# Reshaping a nanobody against a Gemmiger winged helix-turn-helix protein

On this winged helix-turn-helix domain-containing protein from Gemmiger, the surface our nanobody covers has three parts. In the middle is a helical face rich in alanine and other nonpolar residues. To one side lies a patch of leucines and proline, and to the other a polar rim of glutamine and arginine.

Target sequence: MLPTQTECPLQYADIELWPDGRTLQHGVPVALSPTERALLAAFILQAGRALSRRQLLAQVWGVAGGLRTRTVDIHVNHLRRKLGPGLRLVTVFGVGYRLEREG

Starting nanobody: QVQLQESGGGLVQPGGSLRLSCAASGDIPSNGFTGWYRQAPGHQRELVAVKDSDGSTMYTESVKGRFTISRDNARKMVYLQMNSLKPEDTAVYYCNAIIFDYGDGNGYLYFYWGQGTQVTVSS

Structure prediction before any mutation:
Amino acid sequence: MLPTQTECPLQYADIELWPDGRTLQHGVPVALSPTERALLAAFILQAGRALSRRQLLAQVWGVAGGLRTRTVDIHVNHLRRKLGPGLRLVTVFGVGYRLEREG
Amino acid sequence: QVQLQESGGGLVQPGGSLRLSCAASGDIPSNGFTGWYRQAPGHQRELVAVKDSDGSTMYTESVKGRFTISRDNARKMVYLQMNSLKPEDTAVYYCNAIIFDYGDGNGYLYFYWGQGTQVTVSS
């Protein structure tokens, strides 16, 4: 029997991404698709860093080619709609997107 | 499935150095993130350093210039070199891997944590 892994979420503000697949905001479940959840994780892990659409395609979709960068925009819009302004995910014009660090 | 085991923690004086090691039991894919987190008593676990497959690194502000994350894929090891240690660096340090799996055309996110290794910086 494997030892119980420490349950620790990735956390940003009132948002928690749990290893068991749950996403909670202020303790309330939010339904994210697997890709939305993966994109959110990539932003949380790199908070404060401007990430290009190409970087996000590679990190989240594993794309060596074939997906359009508009896919990133669509999923970012989905995250913004589902999680609201507590997710300080900003567009960095000419570069990509950045999740602002919490102070 | 990946299992992670940290080592290299200990007691050190302020200004000293430690190198933490993290052994992985399986392959960490090229698209995965590897990282170190720490948790001091009474605090939430916080990110210290993360490294992605393209060699990009991110550090929390309080450790920039003092800590260096590195990865040896051949040995399945992740390291954290900690220099100029301060008492506020005292914490349990956890190795972490976050893996994006594209196996069936769906993106899945998997988290793996080690058991932790104690670092104590005391004057």

The binder's third recognition loop, CDR3, spans the middle and the leucine patch, while CDR1 and CDR2 meet the rim. Residues are numbered sequentially along each chain, without an antibody numbering scheme. Every structure and outcome here comes from computation rather than measurement. Each variant is built on, and compared with, the current lead, which begins as the starting nanobody.

## F100D/L109E

Following F100D/L109E, the binder is predicted to hold the target far less tightly. In the lead, these CDR3 residues cover the target's A38, A41, A42 and V60. The variant has no reliable modelled pose, plausibly because two negative charges would have to shed water against a surface offering them no partners.

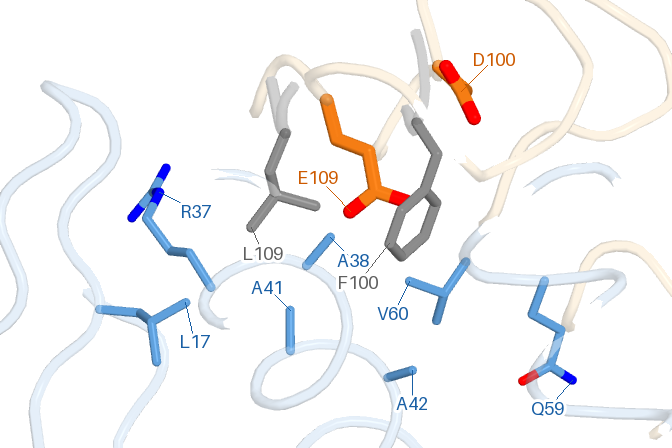
F100D/L109E overlaid on the lead's pose near target A38, A41, A42 and V60, with old side chains gray, new ones orange and target residues blue. Throughout, dashed lines are the polar contacts of just the one model drawn; a bond that most other predictions lack is treated as absent in the text.

## F100V/Y102R

In the binder's CDR3, F100V/Y102R weakens predicted binding. Y102 normally lies against target V60, W61 and G62 and hydrogen-bonds to the backbone of Q59. Trading two aromatic rings for a short branch and a flexible charge probably costs packing, but the variant's placement is uncertain and neither replacement can be blamed alone.

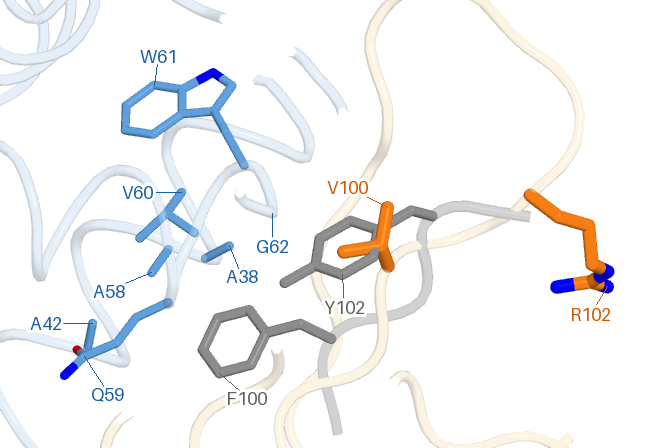
F100V/Y102R beside target A38, A42 and Q59 through G62.

## F33G

The F33G variant is one to drop, with much poorer computed binding. This CDR1 phenylalanine rests on target L45 and Q46. Glycine removes the side chain and loosens the backbone, and either change could explain why no dependable pose emerges.

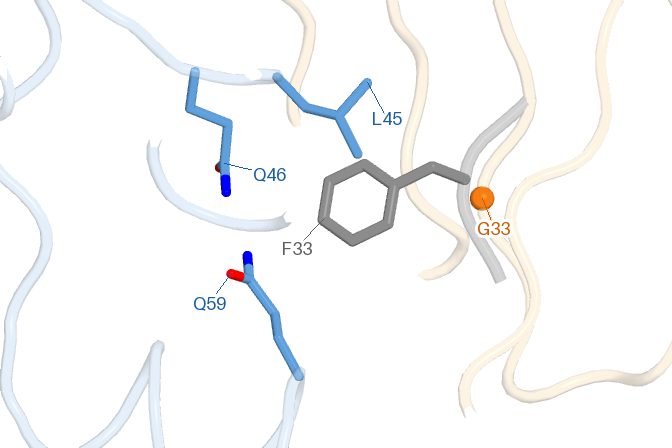
F33G overlaid on the lead's pose, with target L45, Q46 and Q59.

## I98W/L109Q

I98W/L109Q is expected to weaken binding. In CDR3, I98 bridges target L10 and L45, while L109 covers target A38 and A41. Tryptophan may be too bulky for the first site and glutamine too polar for the second, though the paired edit and an unsettled pose leave both ideas open.

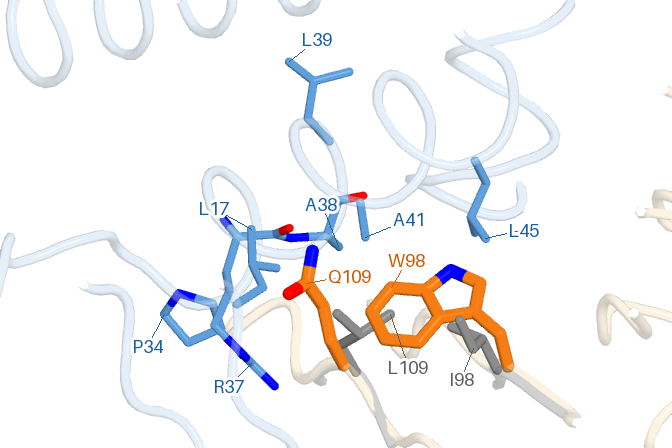
I98W/L109Q overlaid on the lead's pose, near target A38, A41 and L45.

## F111H

With F111H, the modelled binder grips the target much more weakly. F111, late in CDR3, sits on target L10, L17 and P19. Histidine keeps a ring, but a smaller and more polar one that likely suits this greasy patch poorly. Its own contacts cannot be assigned with confidence.

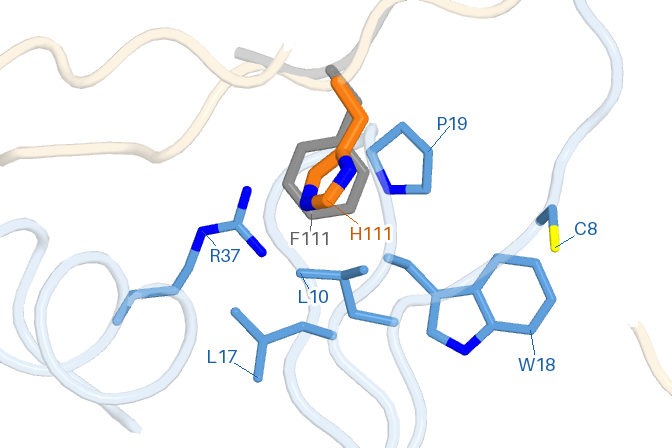
F111H overlaid on the lead's pose, facing target L10, L17 and P19.

## L109Y

An aromatic replacement in the binder, L109Y, lowers predicted affinity and leaves the pose unclear. The target's A38 and A41 present only methyl groups, so leucine can lie close to the helix. Tyrosine's long, rigid side chain may not fit the same space.

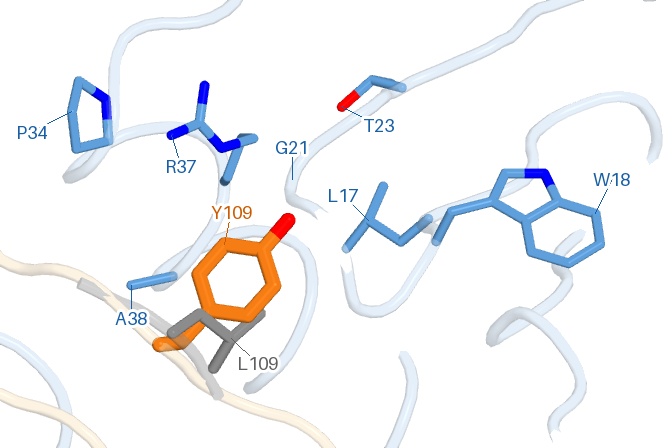
L109Y among target L17, W18, P34, R37 and A38.

## F100L

The F100L variant is set aside, as it is predicted to bind worse. Leucine preserves the hydrophobic character facing target A38, A42 and V60, yet gives no convincing pose. This suggests that the site depends on phenylalanine's broad, flat shape as well as its greasiness.

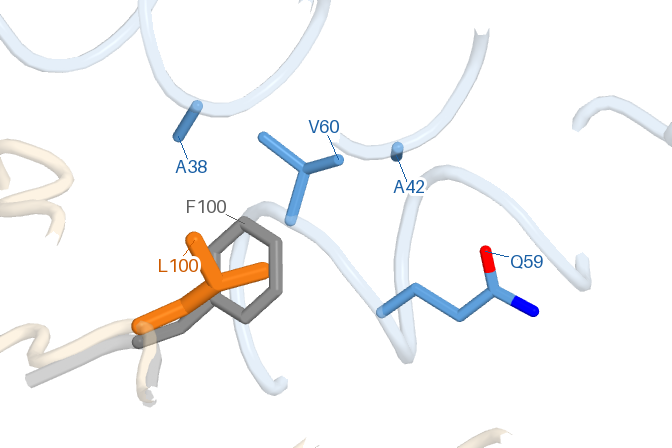
F100L with target A38, A42, Q59 and V60.

## L109T

L109T sharply weakens computed binding. Threonine is shorter than leucine and would bring a hydroxyl toward target A38 and A41, whose side chains cannot hydrogen-bond. That mismatch is a reasonable guess, although there is no trustworthy pose to check it against.

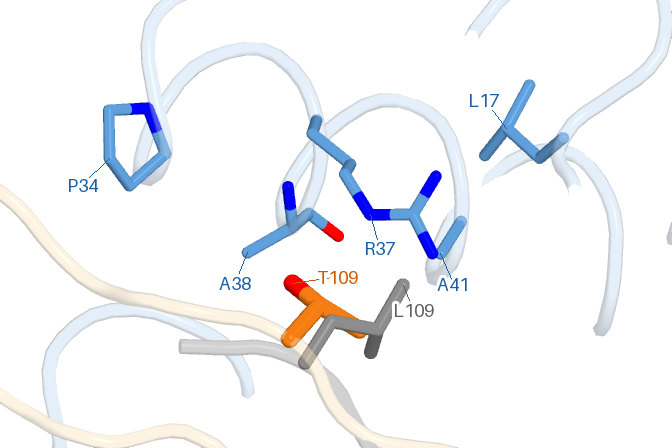
L109T near target R37, A38 and A41.

## F111V

After F111V, the binder is expected to attach far less tightly, and the starting nanobody remains the lead. Valine is nonpolar but may be too short to stand in for the ring over target L10, L17 and P19. How this variant would sit is unresolved.

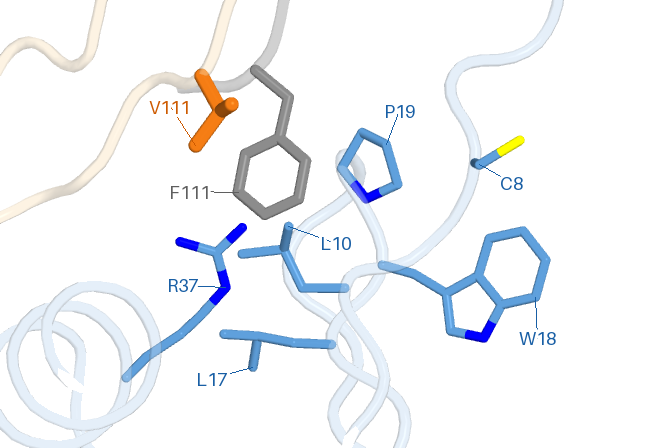
F111V opposite target L10, L17, W18 and P19.

## D52T/N106D

Spanning the binder's CDR2 and CDR3, D52T/N106D greatly strengthens predicted binding and becomes the current lead. D52 only grazes target Q46, R49 and Q59, whereas T52 settles against Q46. N106 has no consistent partner, and D106 just brushes target T35.

A neutral threonine may be easier to tuck against the rim than an aspartate that forms no salt bridge. Still, these modest contact changes do not fully explain so large a gain, and the credit belongs to the pair.

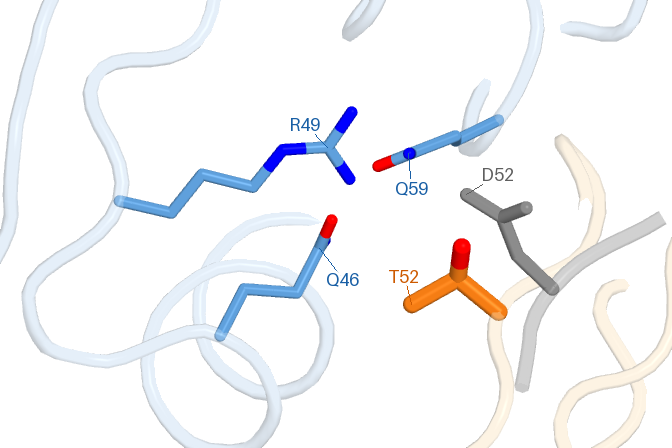
D52T beside target Q46, R49 and Q59.

## M58T

The M58T variant is dropped for weaker modelled binding. From CDR2, methionine stretches along target Q46 and R49, while threonine makes only glancing contact with target L45. Even polar residues have carbon stems to pack against, and threonine probably cannot reach them.

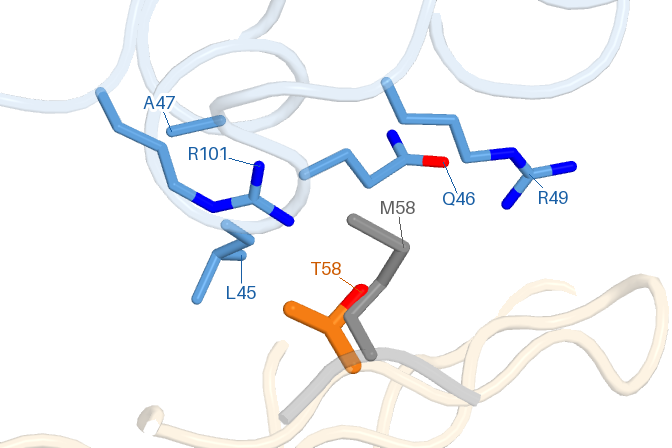
M58T with target L45, Q46 and R49.

## F100M

F100M reduces predicted affinity. Methionine keeps the contact with target A38 but gives up A42 and V60. The surroundings shift too: binder F33 trades target Q46 for A42, binder D54 swaps its salt bridge with target R49 for a hydrogen bond to Q59, and binder F111 leaves target W18. As with leucine, a nonpolar chain seems a poor substitute for the ring.

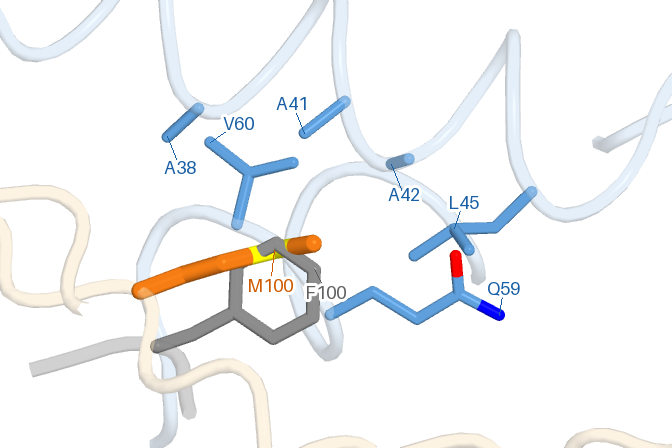
F100M against target A38, A42 and V60.

## T52F/M58Y

Following T52F/M58Y, the computed hold on the target is far weaker. F52 lies on target Q46 and R49, while Y58 leaves those residues to touch and hydrogen-bond with target R101. Across the interface, binder F100 loses target V60, and binder G107 loses backbone hydrogen bonds to target T35. Two large rings in CDR2 may tilt the nanobody, buying local contacts at CDR3's expense.

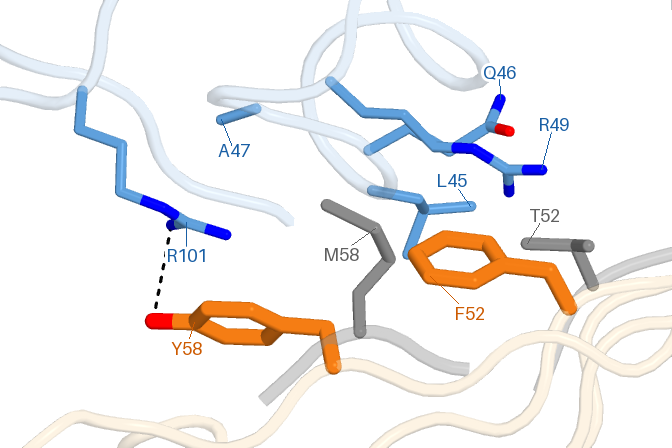
T52F/M58Y near target Q46, R49 and R101.

## L109V

A shorter branch in the binder, L109V, leaves predicted binding about as it is, so the lead keeps leucine. Valine still covers target A38 and A41, and it leans on R37 where leucine has a backbone hydrogen bond. Valine and threonine are nearly the same shape, so their contrast points to polarity as threonine's problem, with the caveat that they are tried on different leads.

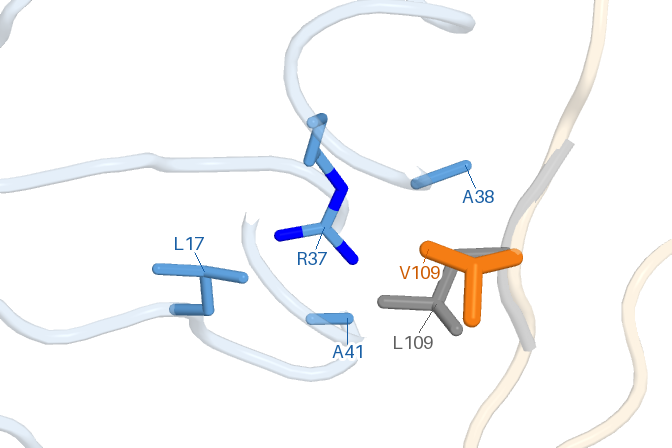
L109V alongside target R37, A38 and A41.

## F111I

The F111I variant is a keeper, predicted to bind better, and takes over as the lead. Isoleucine retains target L10 and P19 but lets go of W18, while binder I98 regains contact with target L10. Isoleucine may leave its neighbor room to settle while offering reach that valine lacks, though valine's result comes from the starting design.

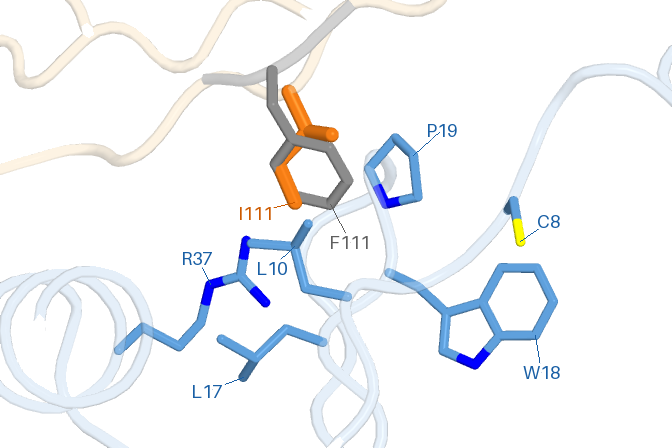
F111I with target L10, W18 and P19.

## G107V

G107V improves modelled binding and is carried forward. In the lead, this CDR3 glycine only skims target P34 and T35. Valine nestles against target T35, A38, V60 and W61, and its backbone hydrogen-bonds to T35. It likely fills a nonpolar gap while steadying a flexible loop.

Nearby, binder Y102 moves from target V60 and G62 to L67. Binder D106 also meets target P34, and the framework's Y94 reaches target T6.

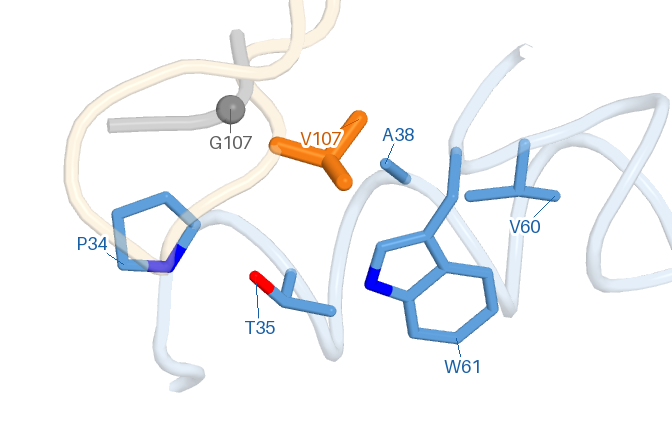
G107V among target P34, T35, A38, V60 and W61.

## D54S

With D54S, the binder is expected to hold on about as tightly as the lead, which keeps its aspartate. This CDR2 position loses its salt bridge to target R49, and serine scarcely reaches target Q59. However, the backbone of binder T57 gains a hydrogen bond to R49. That may compensate, or the salt bridge may simply be worth little in competition with water.

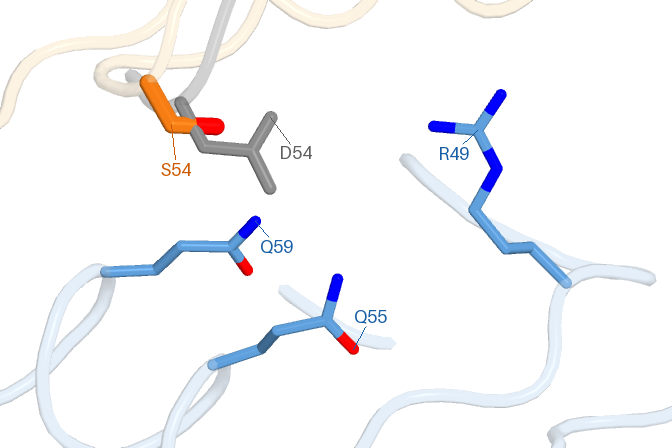
D54S near target R49, Q55 and Q59.

## I111F

A return to the binder's original residue, I111F, leaves computed binding essentially unchanged, so isoleucine stays. The ring adds target L17 and W18 to L10 and P19. Meanwhile, binder I98 loses target L10, binder Y94 loses target T6, and binder D54 loses its salt bridge. These changes may cancel out. Isoleucine's earlier advantage is not evident with V107 present, and the contacts do not clearly say why.

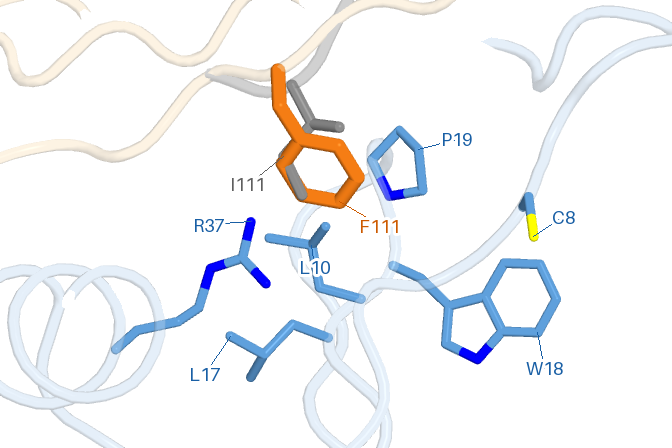
I111F facing target L10, L17, W18 and P19.

## The resulting nanobody

The best design overall carries D52T/N106D/G107V/F111I. It is predicted to bind far better than the starting nanobody, with a confidently modelled interface.

Final sequence: QVQLQESGGGLVQPGGSLRLSCAASGDIPSNGFTGWYRQAPGHQRELVAVKTSDGSTMYTESVKGRFTISRDNARKMVYLQMNSLKPEDTAVYYCNAIIFDYGDGDVYLYIYWGQGTQVTVSS

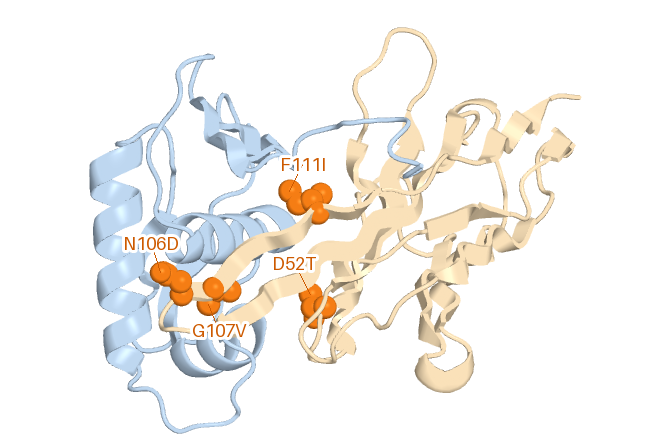
The whole complex, with the target pale blue, the binder pale orange and the side chains changed by D52T/N106D/G107V/F111I as orange spheres.

## What this target wants from a binder

The predictions favor a closely fitted, nonpolar CDR3 across the target's central helices. That means phenylalanine at binder position 100, leucine or valine at 109, and valine at 107, whose backbone also pairs with target T35. Over the target's L10 and P19, they favor isoleucine or phenylalanine at binder position 111, with I98 alongside.

At the rim, the preferred binder keeps F33 against target L45 and Q46, and the long M58 against target Q46 and R49. Binder T52 and D106 are favored as a pair, while the salt bridge from D54 appears optional.

The predictions argue against stripping the side chain from binder position 33, giving up the ring at 100, placing polar residues or tyrosine at 109, using histidine or valine at 111, and putting large rings at both 52 and 58. Across the nonpolar surface, a side chain's shape appears to matter along with its hydrophobicity.